# Reshaping a nanobody against an anti-sigma factor antagonist

The target is an anti-sigma factor antagonist from Clostridia: MPVTIETNGSTMTARLSGELDHHHTQKLREEIDRSVQKERPARLALDFSGVEFMDSSGIGLVLGRYRMMQELNGKLVLRAMPPHIRRVMRVAGIGSLEIEEESCV

The starting binder is a 118-residue nanobody: EVQLQESGGGLVQAGGSLRLSCAASGSIFNAFLIGWYRQAPGKQREVVAVIIGEGTTNYVDSVKGRFTISRDNAKNTVYLQMNSLKPEDTAVYYCNVLWSGNLDRPEWGKGTLVTVSS

Here is the predicted structure of the unmutated complex.
Amino acid sequence: MPVTIETNGSTMTARLSGELDHHHTQKLREEIDRSVQKERPARLALDFSGVEFMDSSGIGLVLGRYRMMQELNGKLVLRAMPPHIRRVMRVAGIGSLEIEEESCV
Amino acid sequence: EVQLQESGGGLVQAGGSLRLSCAASGSIFNAFLIGWYRQAPGKQREVVAVIIGEGTTNYVDSVKGRFTISRDNAKNTVYLQMNSLKPEDTAVYYCNVLWSGNLDRPEWGKGTLVTVSS
Repeated sequence: MPVTIETNGSTMTARLSGELDHHHTQKLREEIDRSVQKERPARLALDFSGVEFMDSSGIGLVLGRYRMMQELNGKLVLRAMPPHIRRVMRVAGIGSLEIEEESCV
Repeated sequence: EVQLQESGGGLVQAGGSLRLSCAASGSIFNAFLIGWYRQAPGKQREVVAVIIGEGTTNYVDSVKGRFTISRDNAKNTVYLQMNSLKPEDTAVYYCNVLWSGNLDRPEWGKGTLVTVSS
């Protein structure tokens, strides 16, 4: 499934959906990274409102984009996480990183 | 490419203990996040326990105080000590590694079955 990417000012939003696992994350990463490299936003927001499931591939997606944005002196934003996704993020230690969290847009 | 192989699963009575091992075919020194996940029959895979970076450990609430994750870098092995086991802990347990140098390609083991009888 393609990711929906929108830019509004200096914020790029990537809207994720479905399952963030080994089979689904490769195309998402490639599209996000291409867009970030082209647009170089100050903020990359990952919107989880449509995400049904994630495993370590999804955790890797978040951490990889966190590292990428750190290298660009930008910020990663985690947006609209459903409760079950928020629990996975918490166990993975995402809350200890300098990542902004937003409930809904 | 590093391969992961879990062992130590089996049948155990409620209240018992098991220690799972996850042997890596190469160095785990550069692992950023090491974890155990489990999948019960008919359910989605869920995170159980992780080691992050310098050794911070986190657990899902249902196993806190009962399970302990650890690693031995010299042996390239990750452990999950499971105490006070409950029937609800019955699942296939999977080892997983996120590498510092490639967060986009986590490695999974093939799983080991743990069955906890009442």

The site is mostly helical. One target stretch runs from polar S56 and S57 through I59, G60, L63 and G64 to R65 and R67, and the binder's CDR3 loop lies along it. Target V91 and A92 offer a nonpolar patch to CDR1 and CDR2, while target F53 and D55 meet the nanobody's framework.

Numbering is sequential along each chain, with no antibody scheme, and residues are the binder's unless labelled as the target's. All structures and binding outcomes here are computed, not measured. Each step is compared with the baseline, the best design so far.

## Step 1: I34L/P106A

The predicted binding call for I34L/P106A is a loss. Position 34, in CDR1, has no steady target contact in either form. In CDR3, P106 rests against target S56 and S57, which the smaller alanine only grazes. That lost packing is a plausible cause, though an indirect effect of I34L cannot be excluded.

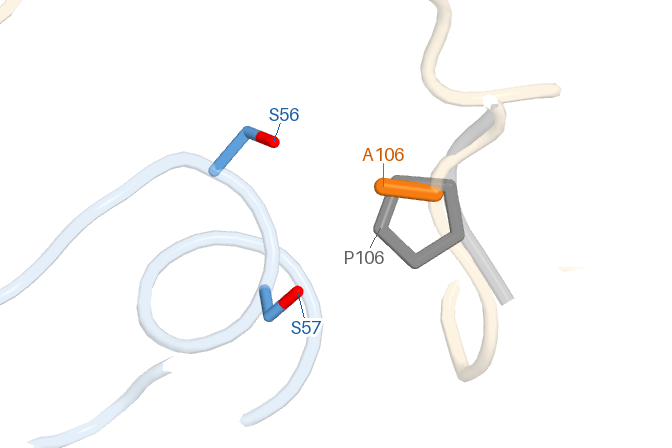
P106A beside target S56 and S57, with the old side chain gray, the new one orange and target residues blue. In every panel, a dashed line is a polar contact in that particular model; some don't hold up in repeat predictions, and the text doesn't count them.

## Step 2: L98T

With L98T, the binder is predicted to grip the target far worse. L98 in CDR3 lies against target G60, and the variant has no reliable bound structure. Glycine leaves room on a helix surface for a partner's side chain, and the shorter, more polar threonine probably fills that room poorly.

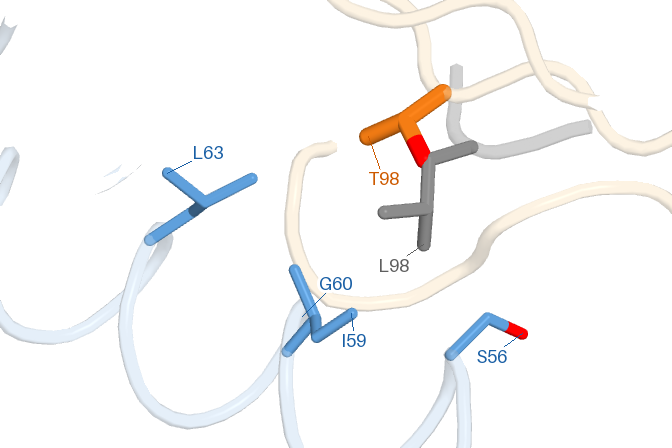
L98T with target S56, I59, G60 and L63.

## Step 3: N58H/L98I

In the N58H/L98I variant, modelled recognition of the target is much poorer. N58 in CDR2 normally touches target V91 and hydrogen-bonds to its backbone, while L98 covers target G60. The variant cannot be placed with confidence, so the effects of the larger histidine and the differently branched isoleucine remain entangled.

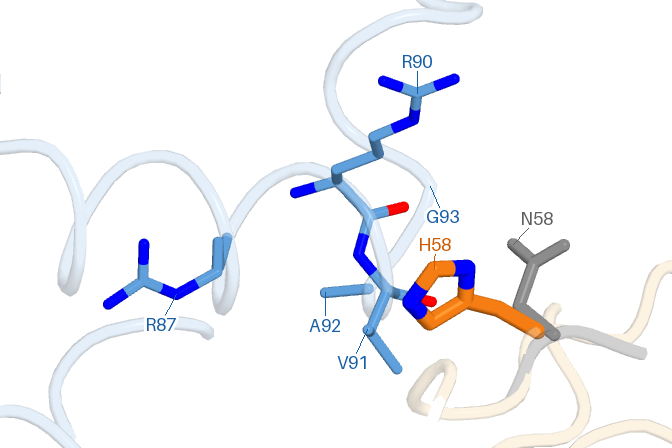
N58H laid onto the earlier pose, near target R90, V91 and A92.

## Step 4: Y59R

The computed call for Y59R is a loss of binding. Tyrosine and arginine at this CDR2 position both just brush target V91. The replacement trades an aromatic ring for a positive charge, but the contacts do not explain the decline.

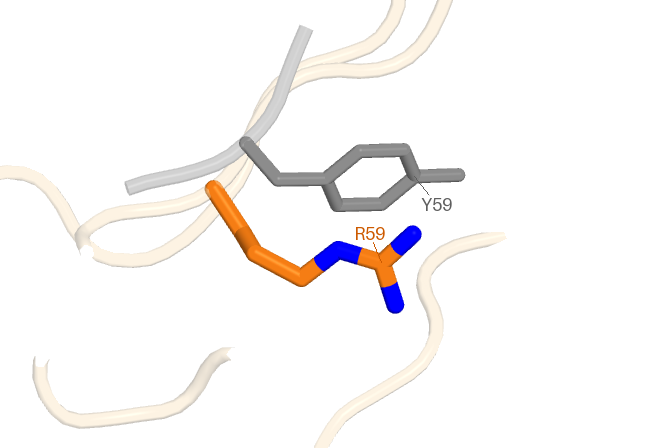
Y59R, with no target residue close enough to draw.

## Step 5: Y59D/L98W

With Y59D/L98W, the expected grip is far weaker. Y59 is peripheral, whereas L98 sits directly against the target helix. Tryptophan may be too bulky there, but no trustworthy complex emerges, and the new negative charge at 59 could also contribute.

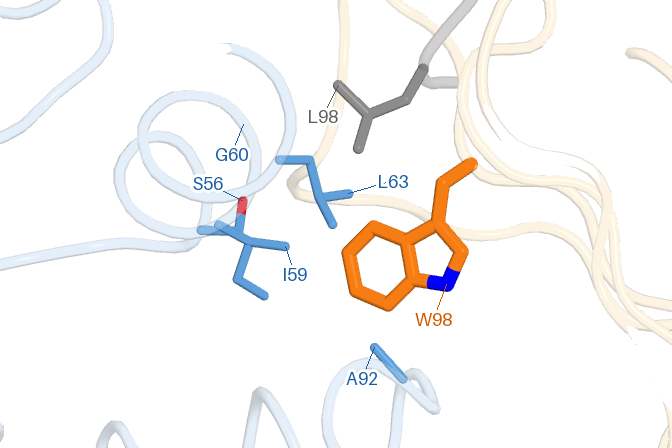
L98W with target S56, I59, G60, L63 and A92.

## Step 6: L103E/D104Q

Predicted recognition is much poorer in the L103E/D104Q variant. In the baseline's CDR3, L103 nestles against target L63, G64 and R67, and D104 forms salt bridges with target R29 and R65. The variant binds in a different orientation, where E103 has no steady contact and Q104 only skims target R87. Charging a hydrophobic contact while neutralizing its acidic neighbour probably removes the loop's anchorage.

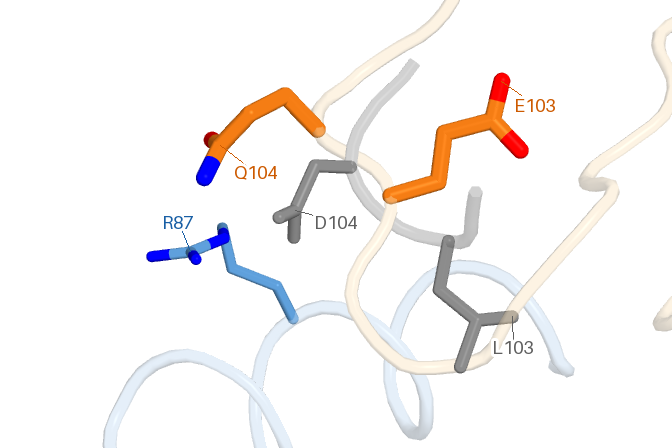
L103E/D104Q near target R87, with the old binder laid onto the new pose.

## Step 7: S100D/P106R

For S100D/P106R, the binding prediction is a large loss. S100 in CDR3 ordinarily hydrogen-bonds through its backbone to target R67, and P106 fits against the target serines. An acid near an arginine might look attractive, yet the pair yields no dependable pose. Either new charge, or arginine's bulk, could be responsible.

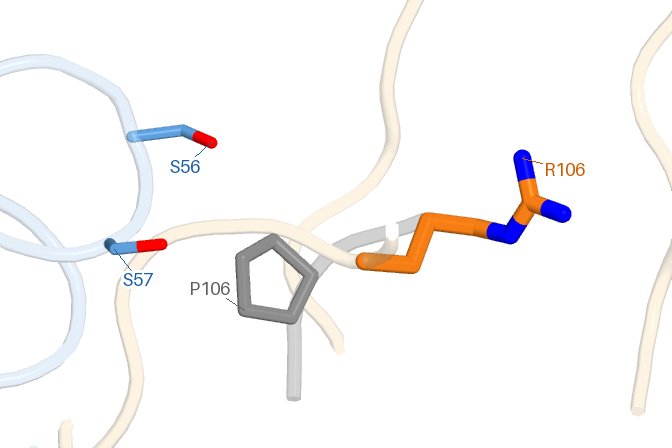
P106R laid onto the earlier pose, beside target S56 and S57.

## Step 8: L98S/L103F

With L98S/L103F, the modelled grip is far worse. Both leucines lie along the target helix between G60 and R67, and the variant's placement is too uncertain to read contacts from. Serine resembles the small, polar threonine of step 2, making L98S a suspect. This pair cannot reveal what F103 does alone.

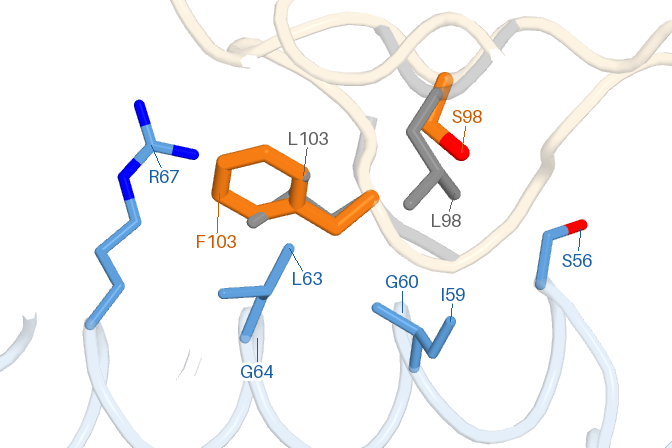
L98S/L103F with target S56, I59, G60, L63, G64 and R67.

## Step 9: N58F/L98G

In the N58F/L98G variant, computed recognition falls sharply. Phenylalanine's ring cannot reproduce N58's hydrogen bond to the target V91 backbone, and glycine removes the side chain that covers target G60. Either could matter, and there is no convincing bound structure to help decide.

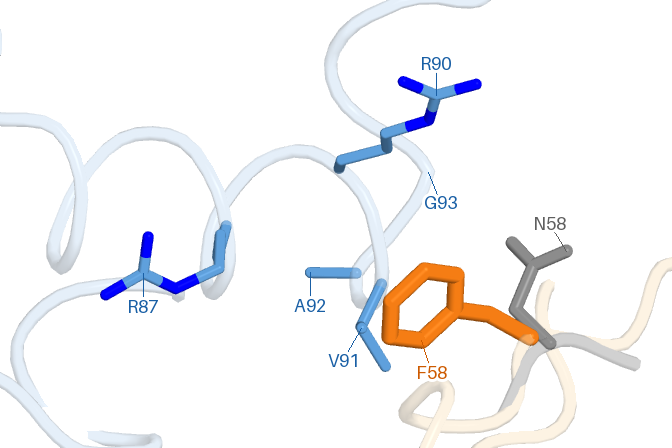
N58F laid onto the earlier pose, near target R90, V91 and A92.

## Step 10: F32Y/P106N

The predicted binding call for F32Y/P106N is a gain. Y32 in CDR1 leans on target L63, just as phenylalanine does. N106 keeps the packing against target S56 and adds a hydrogen bond to target S57. A compact amide suits a serine hydroxyl, making this the likelier explanation, although neither replacement is tested alone. Both enter the baseline.

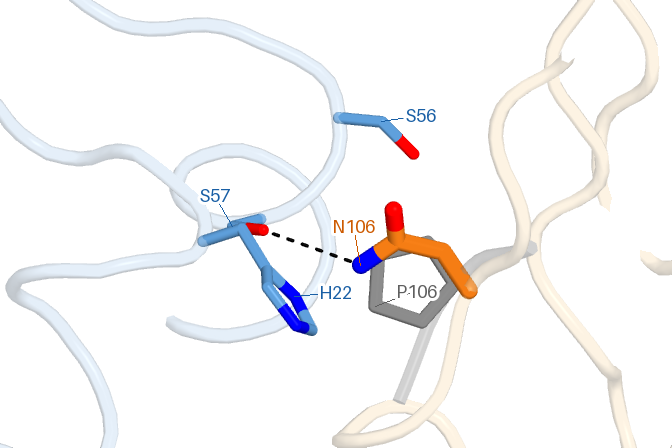
P106N with target H22, S56 and S57.

## Step 11: N96Q/S100P

With N96Q/S100P, the binder is expected to hold the target far less well. N96 in CDR3 hydrogen-bonds to target S56, and glutamine's extra length may misplace the amide. Proline restricts the backbone that position 100 uses to bond with target R67. Both explanations are tentative, since the variant has no reliable pose.

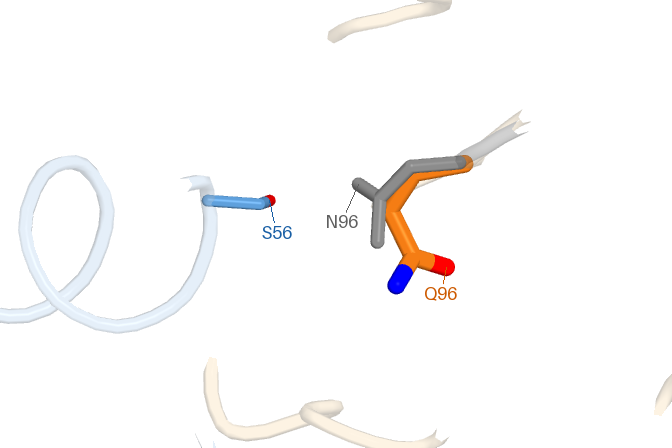
N96Q laid onto the earlier pose, beside target S56.

## Step 12: S100Y

Modelled recognition is much poorer in the S100Y variant. The backbone hydrogen bond to target R67 survives. Elsewhere, D104 gains a backbone hydrogen bond to target R29, and N106 loses its packing against target S56. The large ring may nudge CDR3, but these modest changes do not account for so large a drop.

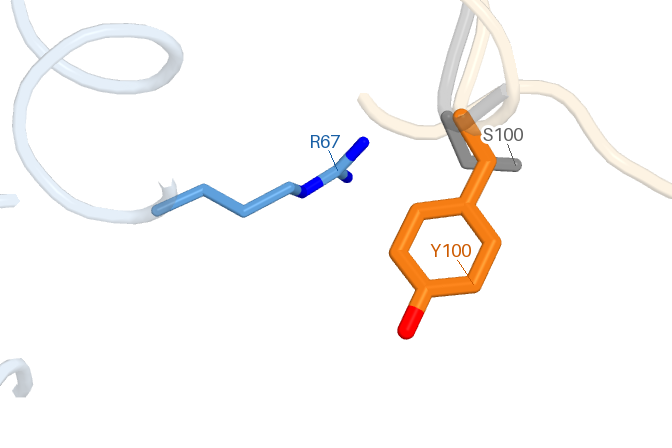
S100Y beside target R67.

## Step 13: L33F/N106H

The computed binding call for L33F/N106H is a heavy loss. In CDR1, F33 retains leucine's contact with target A92 and also reaches target I59. H106 still hydrogen-bonds to target S57 and now bonds to target H22, packing against both but leaving target S56. Added contacts need not mean a better fit, and either larger ring may crowd the interface.

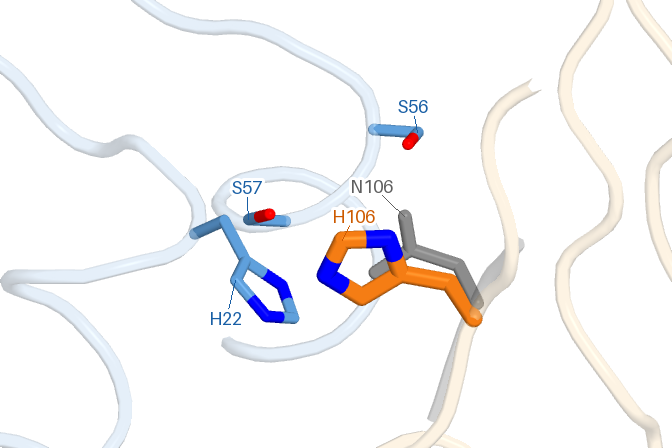
N106H with target H22, S56 and S57.

## Step 14: N58I

With N58I, the predicted grip is far weaker. The hydrogen bond to the target V91 backbone disappears, and the binder takes a different pose, with I58 against target L63, Y66 and R67. This single replacement suggests that asparagine's amide helps set the binder's orientation in a way a hydrocarbon cannot.

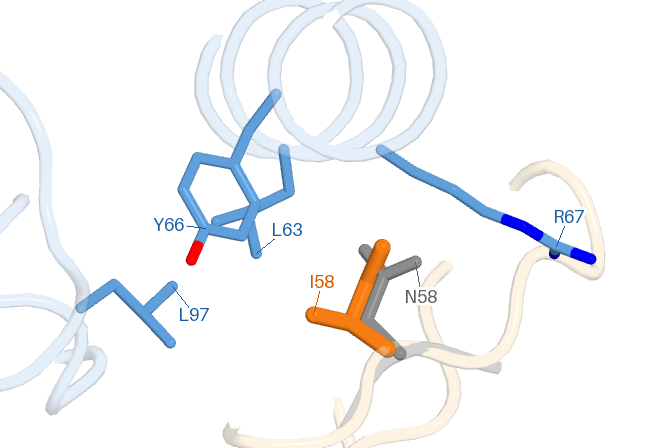
N58I near target L63, Y66, R67 and L97, with the old binder laid onto the new pose.

## Step 15: L103F

In the L103F variant, predicted recognition is better. Phenylalanine keeps leucine's contacts with target L63, G64 and R67 and extends to target G60. The glycines leave an open stretch of helix that probably suits a flat ring. The result also points toward L98S as the problem in step 8. F103 joins the baseline.

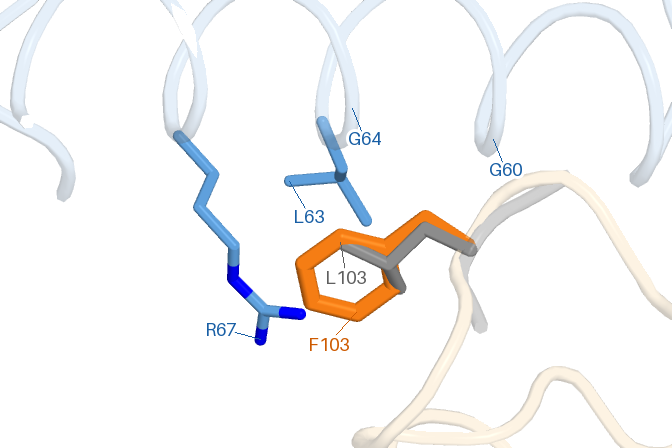
L103F with target G60, L63, G64 and R67.

## Step 16: N58W/F103Q

For N58W/F103Q, the modelled binding call is a large loss. The pose shifts: W58 leaves target V91 for target L63, R67 and L97, while Q103 only grazes target R87 and V91. Q44, L98 and S100 also lose their respective contacts with target F53, G60 and R67. Giving up a directional hydrogen bond and an aromatic contact together seems to unsettle much of the interface.

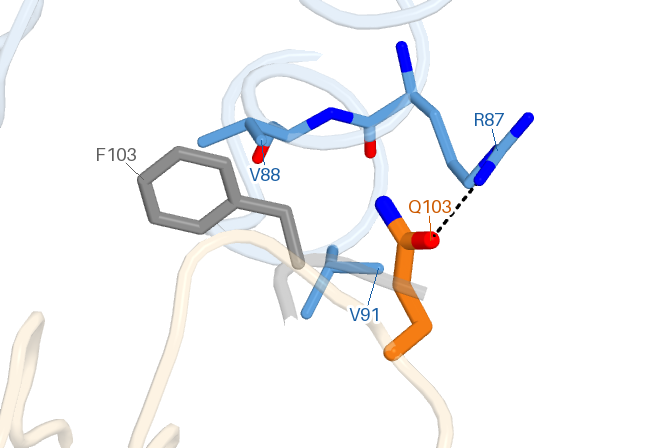
F103Q near target R87, V88 and V91, with the old binder laid onto the new pose.

## Step 17: F29L

With F29L, the binder is predicted to grip about the same. Neither residue at this CDR1 position makes steady contact with the target, and both are hydrophobic, which fits a neutral result. The baseline keeps F29.

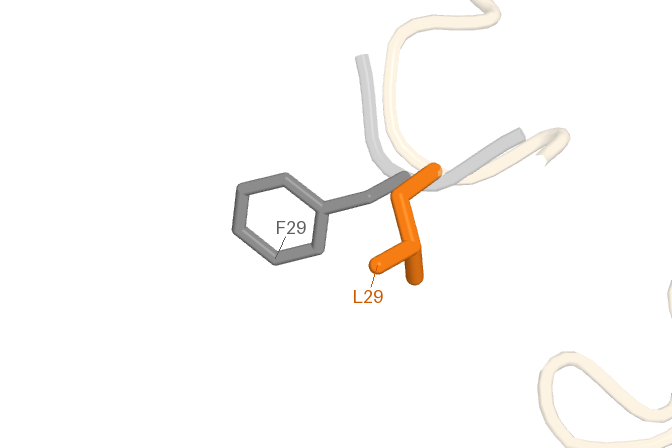
F29L, with no target residue near enough to show.

## Step 18: V50F/L98I

Computed recognition improves in the V50F/L98I variant. F50 in CDR2 puts a larger side chain against the same target V91, and I98 packs against target S56 and I59 instead of G60. Framework Y37 gains hydrogen bonds to the side chain and backbone of target S56, and I52 now meets target A92.

The pair appears to seat the binder more snugly, though the credit cannot be divided. L98I also features in the losing step 3, so either N58H is at fault there or isoleucine depends on its surroundings. Both replacements are carried forward.

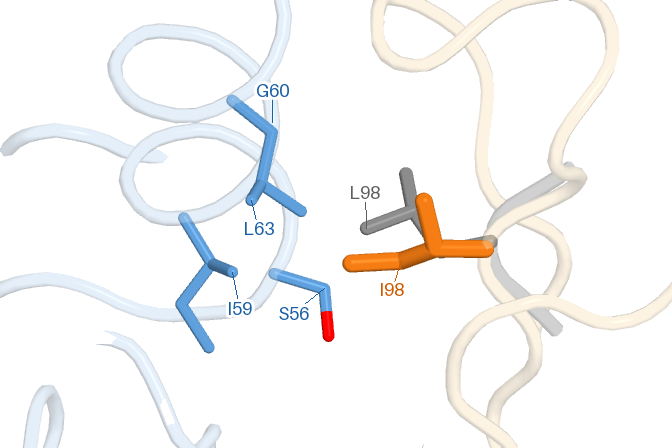
L98I with target S56, I59, G60 and L63.

## Step 19: D104E/N106H

The binding prediction for D104E/N106H is a large loss. D104 pairs with target R29 and R65, despite the like charge of target D33 nearby. In the variant's shifted pose, E104 pairs with target R87 instead, and H106 has no steady contact. Y37 loses its packing against target S56, as does F103 against target G64. Acid length may matter, but N106H also appears in the loss at step 13, so glutamate cannot be singled out.

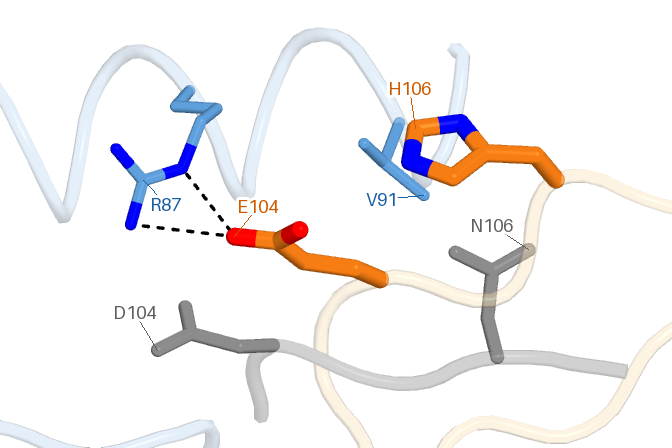
D104E/N106H near target R87 and V91, with the old binder laid onto the new pose.

## The resulting design

The best design comes from step 18, carries F32Y/V50F/L98I/L103F/P106N, and is predicted to bind far better than the start, with a confidently modelled interface.

Its sequence is: EVQLQESGGGLVQAGGSLRLSCAASGSIFNAYLIGWYRQAPGKQREVVAFIIGEGTTNYVDSVKGRFTISRDNAKNTVYLQMNSLKPEDTAVYYCNVIWSGNFDRNEWGKGTLVTVSS

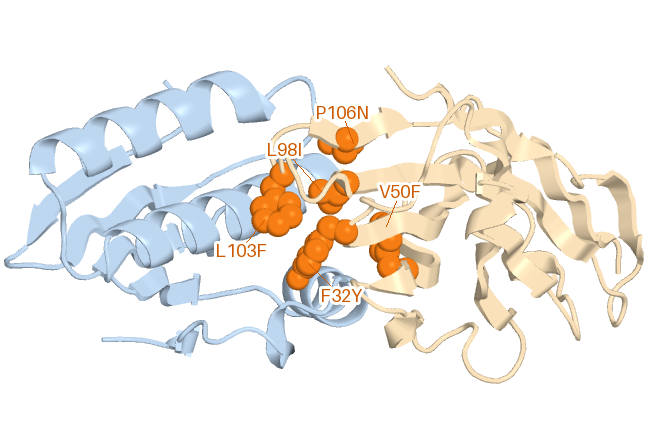
The final complex, with the target pale blue, the binder pale orange and side chains that differ from the start as orange spheres.

## What this target wants from a binder

Along the target helix from I59 to R67, the predictions favor hydrophobic cover. Phenylalanine at 103 is the only gain isolated by a single replacement. Position 98 suits a medium aliphatic residue, either leucine or, alongside F50, isoleucine. An aromatic ring at 32 rests on target L63, while L33, V47, F50 and I52 cover the patch around target V91 and A92.

Around those surfaces, the favored designs use short polar side chains: N58 for the backbone of target R90 and V91, N96 and N106 for target S56 and S57, and D104 for target R29 and R65. Position 100 stays a small serine, with its backbone bonded to target R67. The framework contributes too, with Y37 at target S56, and Q44, R45 and W108 around target F53 and D55.

The predictions disfavor threonine at 98, isoleucine at 58, tyrosine at 100 and, less strongly, arginine at 59. Paired replacements add less certain warnings against tiny or very bulky residues at 98, rings at 58, polar residues at 103, replacing N96 or D104, and alanine, histidine or arginine at 106. Every variant that shifts or loses the modelled pose fares far worse, so the predictions favor refining the fit while keeping the binder where it sits.